User: The target is the bacterial molybdopterin synthase sulfur carrier subunit: MKIKVKGYFNFKEAFRNLGISEIEMAGGTVIGLFDDLFDRFGEEVTDLIYDSRTNRVRGDIRILLNGRHIVHLPKGLDTELKEGDEVALFPPVAGG
The starting design is an 82-residue minibinder: MPPPEMVLLLVAPDGSEIAVLREGRRYTFYVEAGEEKYLVTALLERGRFRRIRVRLVKGRRSPADRRIFLRLLREAMRRLRQ

Modelled complex:
Amino acid sequence: MKIKVKGYFNFKEAFRNLGISEIEMAGGTVIGLFDDLFDRFGEEVTDLIYDSRTNRVRGDIRILLNGRHIVHLPKGLDTELKEGDEVALFPPVAGG
Amino acid sequence: MPPPEMVLLLVAPDGSEIAVLREGRRYTFYVEAGEEKYLVTALLERGRFRRIRVRLVKGRRSPADRRIFLRLLREAMRRLRQ
């Protein structure tokens, strides 16, 4: 299945520089997509998405699935993706 | 506070774009205008945007890019007001 990946500001620059716009996956979750990006692209993607001290997804970025923030979804980052889903990443608002 | 939700995406022919997230009455505009990045926050109250704050996050204050930014912001606000 094909998953659209979109970023804004620093995410947009990184994804453009790495040629990231769609990811072909056999299946998986939002967190699985991030793991796949890490496996393919290394630290350039990992530092944007993961906190390197905790190895958890950063709490200060915004992650939307099809326009809805992950906290709207019962399974959050464990939400299963389907064909044509779009995952969008936004930087922190408060200047963090 | 309700979690953010994307309520508008406009893309210009030159690749400039504006994405708008809403949290209750608070709106955040992520604007990519040419090589410049603007972050705008505002409150929507009684059909009007108030407490509009604009921050140039990246760029060299190009007049051309600023014109693109203003055009995108005005159009987005117009659509969101109805």
Where do they meet?

Model: The binder's strands cover target Tyr8, Phe9 and Phe90, flanked by the charged Lys12, Glu13 and Arg62. Its N-terminal segment runs along the target stretch from Gly67 to His72. All structures and outcomes here are model predictions, untested by experiment.

User: What happens if binder Pro3 goes to Tyr and Glu32 to Tyr?

Model: Predicted affinity falls, so the start remains the best design so far. Pro3 lay against target Val71 and His72, and Glu32 hydrogen-bonded to the target's Phe9 backbone. The mutant cannot be placed reliably, leaving the cause unclear.

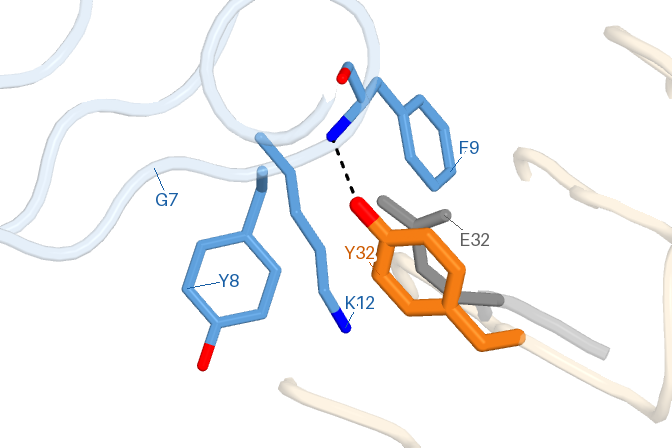
Glu32 to Tyr near target Phe9 and Lys12, with the old side chain gray, the new one orange and target residues blue. Throughout, dashed lines are the polar contacts of just the one model drawn; the text counts only contacts that most of the models share.

User: What about Pro4 to Leu with Met6 to Gln?

Model: Predicted affinity rises, making this the best design so far. Unlike proline, Leu4 has a backbone NH, and this loop position gains backbone hydrogen bonds with target His69 and His72, which may explain the gain. Gln6 keeps the backbone bond to target Gly67. Binder Thr28 now hydrogen-bonds to target Arg62, while binder Glu23 loses its salt bridge there.

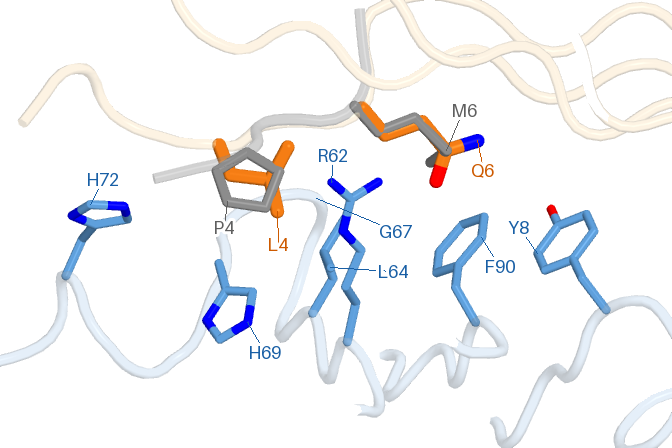
Pro4 to Leu and Met6 to Gln beside target Arg62, Gly67, His69 and His72.

User: Building on that, Leu4 to Glu and Lys58 to Tyr?

Model: Predicted affinity falls sharply. Glu4 gains a salt bridge to target Arg62, but binder Thr28 loses its bond there, and Tyr58 gives up the lysine's salt bridge to target Glu13. The new charge pair apparently cannot offset the losses, and neither mutation is kept.

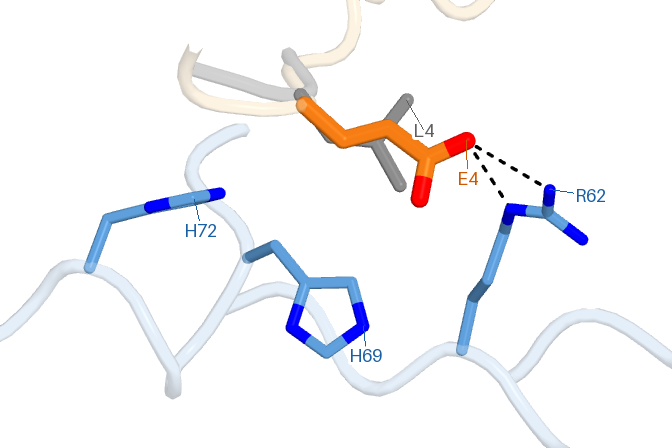
Leu4 to Glu with target Arg62, His69 and His72.

User: How do Glu32 to Trp and Arg55 to Ser fare?

Model: They decrease predicted affinity. Trp32 lies against target Phe9, Lys12 and Glu13 but loses the bond to the Phe9 backbone, while the short Ser55 drops arginine's bond to the target's Val93 backbone. Added bulk seems a poor substitute for these hydrogen bonds.

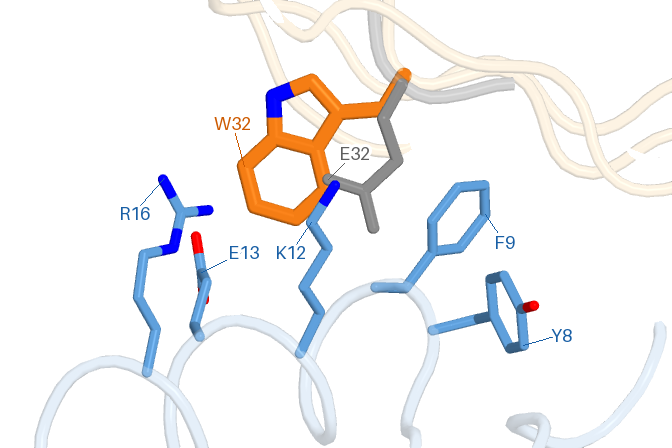
Glu32 to Trp beside target Phe9, Lys12 and Glu13.

User: And Pro2 to Glu with Leu21 to Tyr?

Model: Predicted affinity drops steeply. Pro2 only grazed target His72, whereas Leu21, on the second strand, rested on target Phe90. Tyrosine may crowd that spot, but with no dependable binding arrangement this is a guess.

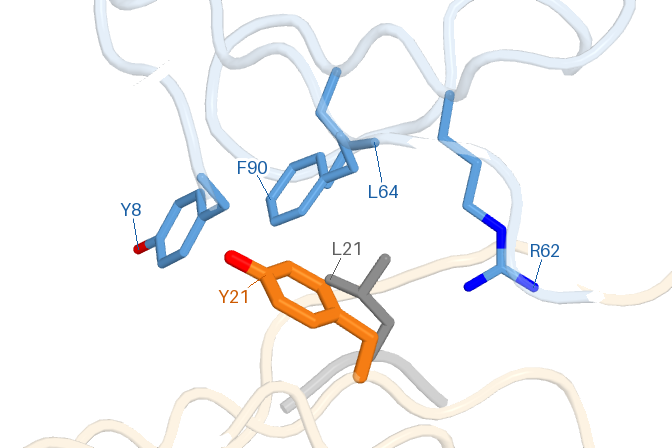
Leu21 to Tyr near target Leu64 and Phe90.

User: Suppose Leu4 and Gln6 both become Pro?

Model: There is a large fall in predicted affinity, and the binder's placement becomes uncertain. Both residues made backbone hydrogen bonds, to target His69 and Gly67 respectively. Proline cannot donate such bonds and restricts the backbone, so it plausibly disrupts this pairing.

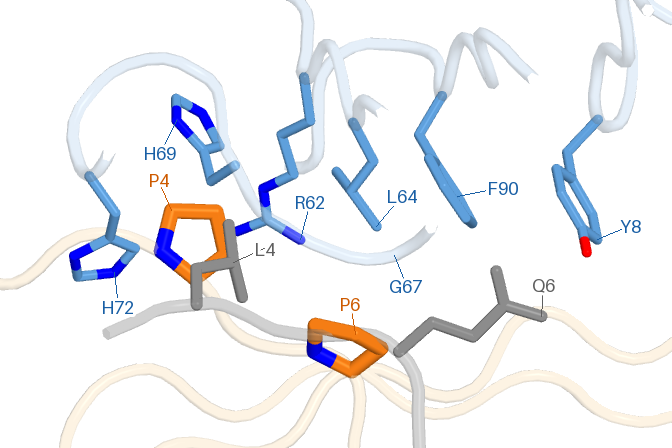
Leu4 to Pro and Gln6 to Pro near target Gly67 and His69.

User: What do Leu4 to Tyr and Glu5 to Lys do?

Model: Predicted affinity decreases greatly. Tyr4 hydrogen-bonds to target Arg62, but its backbone bond to target His72 disappears, as does binder Thr28's bond to Arg62. Lys5 makes as little contact as glutamate did, though its positive charge may be unwelcome near target Arg68.

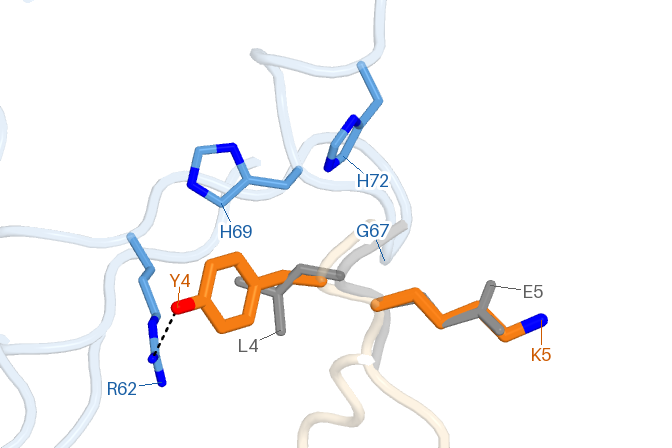
Leu4 to Tyr and Glu5 to Lys with target Arg62, Gly67, His69 and His72.

User: How about Leu4 to Pro with Gln6 to Glu?

Model: Predicted affinity falls a long way. Pro4 loses leucine's contacts with target Arg62 and His72. Binder Glu6 gains a salt bridge to target Lys6 and a hydrogen bond to target Tyr8, but sits near target Glu86, where repulsion may erode the benefit.

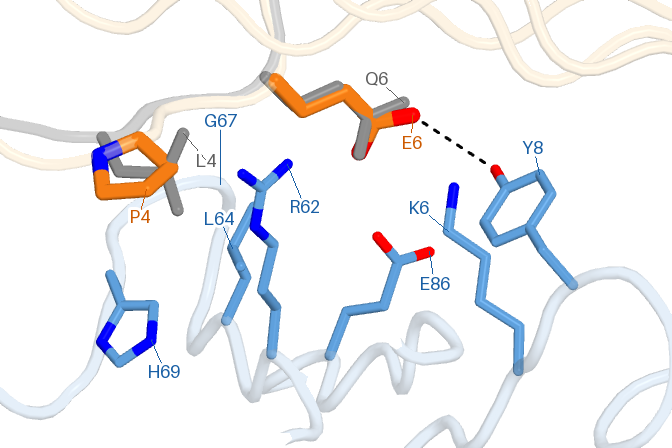
Leu4 to Pro and Gln6 to Glu among target Lys6, Tyr8, Arg62, His69 and Glu86.

User: What of Gln6 to Ile and Leu21 to Met?

Model: Predicted affinity decreases. Ile6 adds packing on target Leu64 and Phe90, and Met21 reaches beyond Phe90 to target Arg62 and Leu64. Binder Leu39 loses touch with target Phe9, but the contacts do not clearly explain the result.

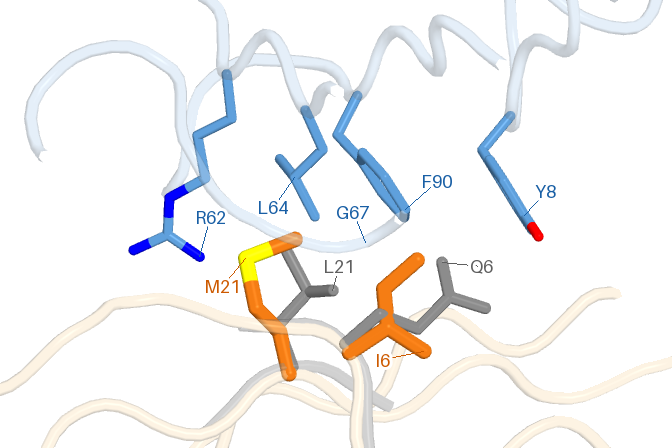
Gln6 to Ile and Leu21 to Met around target Arg62, Leu64 and Phe90.

User: And Ala19 to Met with Tyr30 to Glu?

Model: Predicted affinity falls heavily, and no reliable complex emerges. Tyr30, on the third strand, covered target Phe9, Phe90 and Pro91 and hydrogen-bonded to target Arg62. A carboxylate probably suits that nonpolar patch poorly, and Met19 may be too large where alanine met target Tyr8 and Phe90.

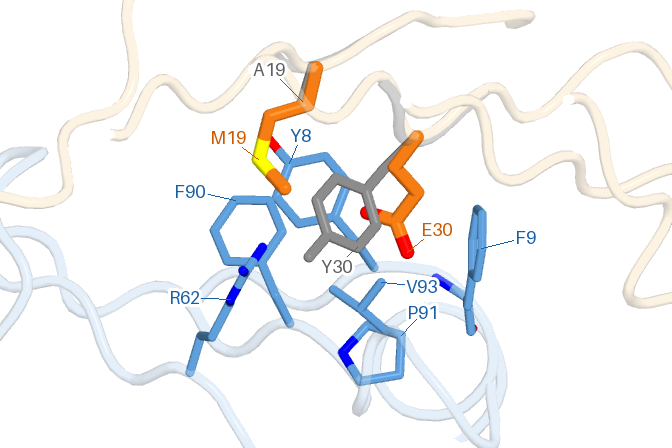
Tyr30 to Glu and Ala19 to Met, laid onto the earlier design's pose, near target Tyr8, Phe9 and Phe90.

User: What comes of Val31 to Ala and Glu32 to Pro?

Model: Predicted affinity goes down. Position 31 only brushes target Phe9 either way. Pro32 touches target Tyr8 and Phe9 but loses the Phe9 backbone bond and the contact with target Lys12. Proline may also strain the strand.

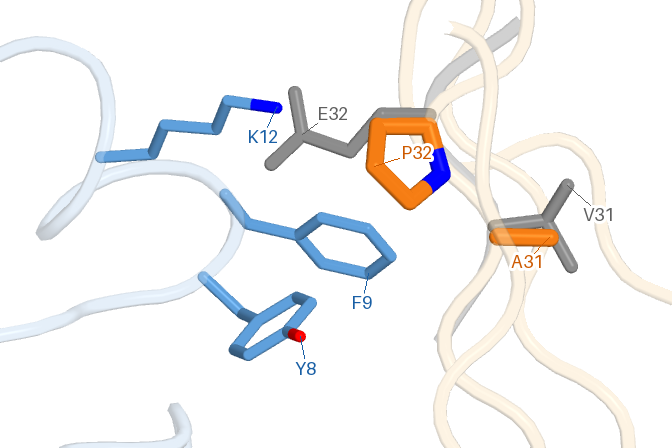
Glu32 to Pro and Val31 to Ala near target Tyr8, Phe9 and Lys12.

User: What if Leu4 and Glu32 both become Ile?

Model: The mutant's predicted affinity decreases. Ile4 preserves leucine's contacts, while Ile32 retains only packing on target Phe9. That suggests the missing glutamate matters more, though the mutations are not separated.

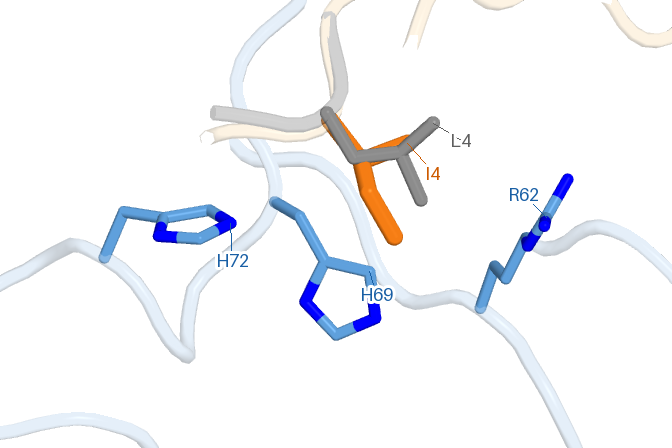
Leu4 to Ile beside target Arg62, His69 and His72.

User: And Tyr30 to Leu with Glu32 to Tyr?

Model: Predicted affinity falls sharply, with no trustworthy placement of the binder. Leucine lacks the ring that covered target Phe9 and the hydroxyl suited to target Arg62, so being nonpolar may not suffice at position 30. Glu32's carboxylate is lost too.

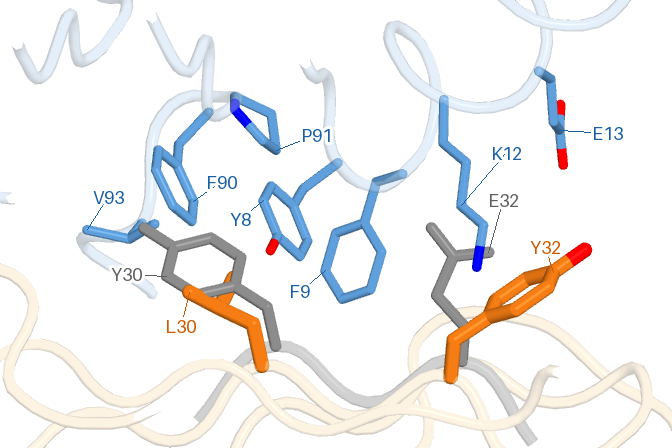
Tyr30 to Leu and Glu32 to Tyr near target Phe9, Lys12 and Phe90.

User: How does Ala19 to Ile with Lys37 to His do?

Model: It lowers predicted affinity. Ile19 touches target Tyr8 and Phe90, as alanine did. His37, on the fourth strand, still lies against target Phe9 and Glu13 but replaces the Glu13 salt bridge with no polar bond, a possible cost.

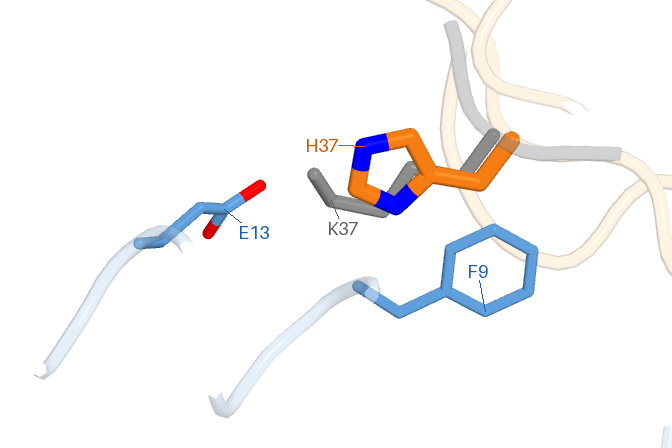
Lys37 to His beside target Phe9 and Glu13.

User: What about Leu4 to Pro with Lys37 to Arg?

Model: Predicted affinity decreases. Arg37 keeps the salt bridge to target Glu13 and adds a bond to the target's Phe9 backbone. Pro4 cedes its bond with target His72 to binder Pro3, and binder Thr28 lets go of target Arg62, so the proline is the likelier liability.

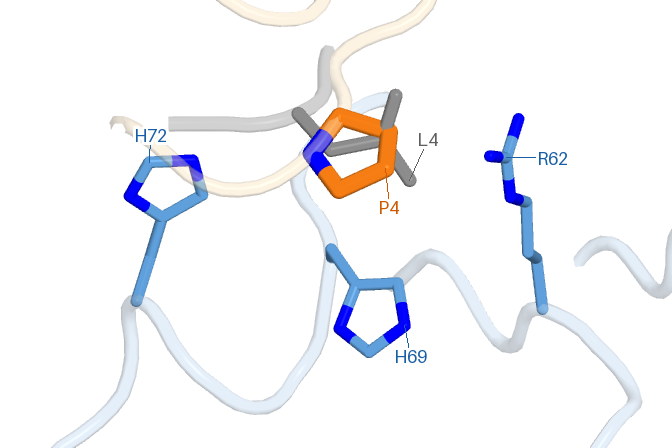
Leu4 to Pro with target Arg62, His69 and His72.

User: And Leu4 to Phe with Arg55 to Lys?

Model: Predicted affinity falls. Phe4 keeps leucine's contacts, but Lys55 loses the bond to the target's Val93 backbone. Positive charge alone may not replace arginine's reach, although the larger ring at position 4 could also contribute.

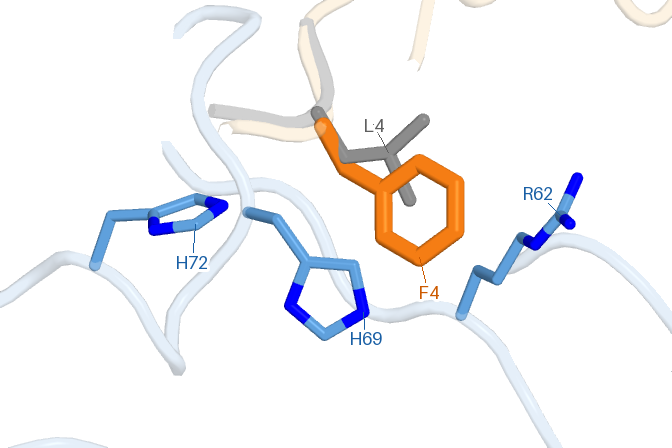
Leu4 to Phe beside target Arg62, His69 and His72.

User: What happens with Glu5 to Asp and Lys37 to Tyr?

Model: Predicted affinity increases, and this becomes the best design so far. Where glutamate hardly met the target, Asp5 forms a salt bridge with target Arg68. Tyr37 lies against target Phe9 and trades the salt bridge with target Glu13 for a hydrogen bond, so a charge there appears dispensable. Either mutation could drive the gain.

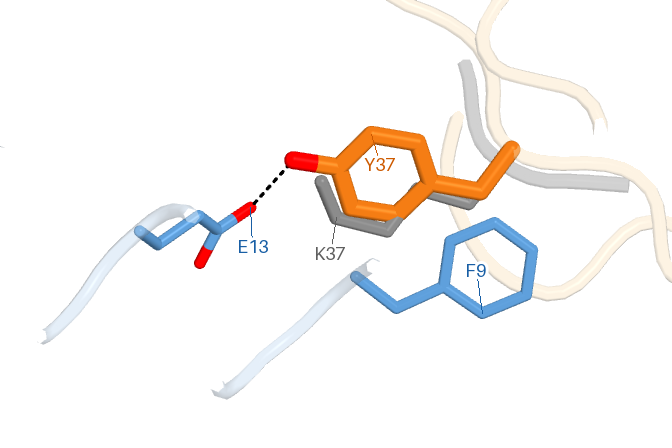
Lys37 to Tyr with target Phe9 and Glu13.

User: From there, Pro3 to Phe and Tyr38 to Phe?

Model: Predicted affinity rises, so this is now the best design so far. Pro3 touched only target His72, while Phe3 also reaches target Arg68, and aromatic rings pack well against both kinds of side chain. Position 38 skims target Phe9 before and after, making Phe3 the likelier contributor.

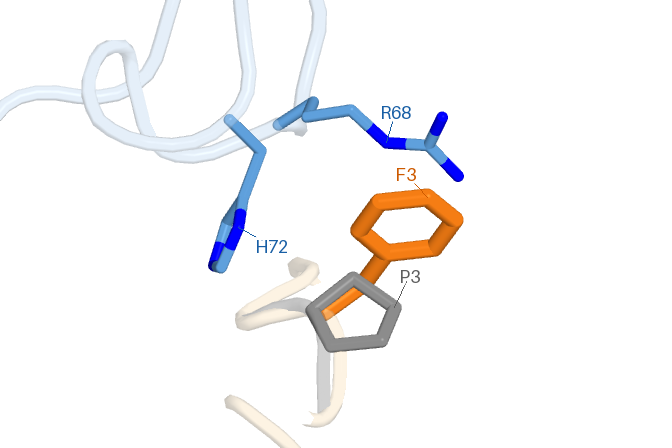
Pro3 to Phe with target Arg68 and His72.

User: And Glu32 to Met with Tyr37 to Ile?

Model: Predicted affinity decreases steeply. Met32 keeps the packing but loses the bond to the target's Phe9 backbone and a salt bridge to target Lys12. Ile37 touches target Phe9 but no longer target Glu13. This edge of the site seems to need polar partners.

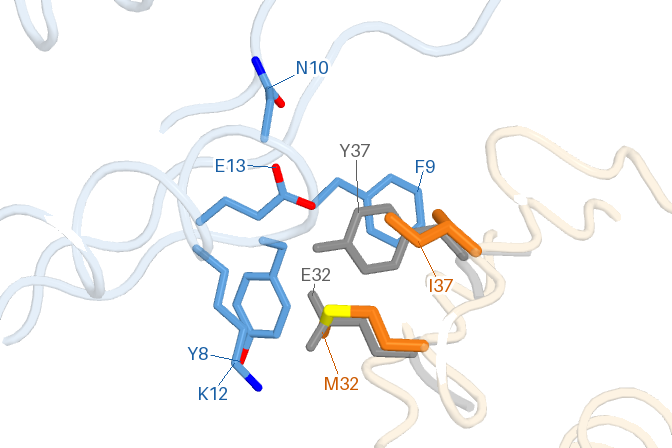
Glu32 to Met and Tyr37 to Ile near target Phe9, Lys12 and Glu13.

User: Which design is best overall?

Model: The one carrying Phe3, Leu4, Asp5, Gln6, Tyr37 and Phe38. It has a confidently modelled interface and far higher predicted affinity than the start.
Its sequence is: MPFLDQVLLLVAPDGSEIAVLREGRRYTFYVEAGEEYFLVTALLERGRFRRIRVRLVKGRRSPADRRIFLRLLREAMRRLRQ

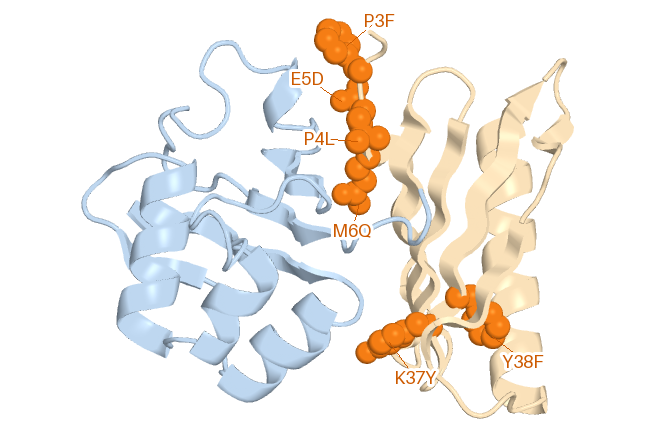
The final complex, target pale blue and binder pale orange, with side chains that differ from the start as orange spheres.

User: So what does this target want from a binder?

Model: Mutations came in pairs, so individual roles are inferred. The predictions favor a nonpolar center, with binder Tyr30, Leu21, Leu39 and a small Ala19 covering target Tyr8, Phe9 and Phe90, and with Tyr30 and Thr28 hydrogen-bonding to target Arg62.

At the rim, they favor polar partners: binder Glu17 and Glu32 for target Lys12, with Glu32 also bonding to the Phe9 backbone, and binder Tyr37 and Lys58 for target Glu13. At the N-terminus, they favor Leu4 and Gln6 pairing with the target backbone, and an aromatic Phe3 and acidic Asp5 against target Arg68.

They disfavor proline at binder positions 4 and 6, replacing Tyr30, Glu32 or Arg55, and adding bulk or charge pairs at the expense of existing hydrogen bonds.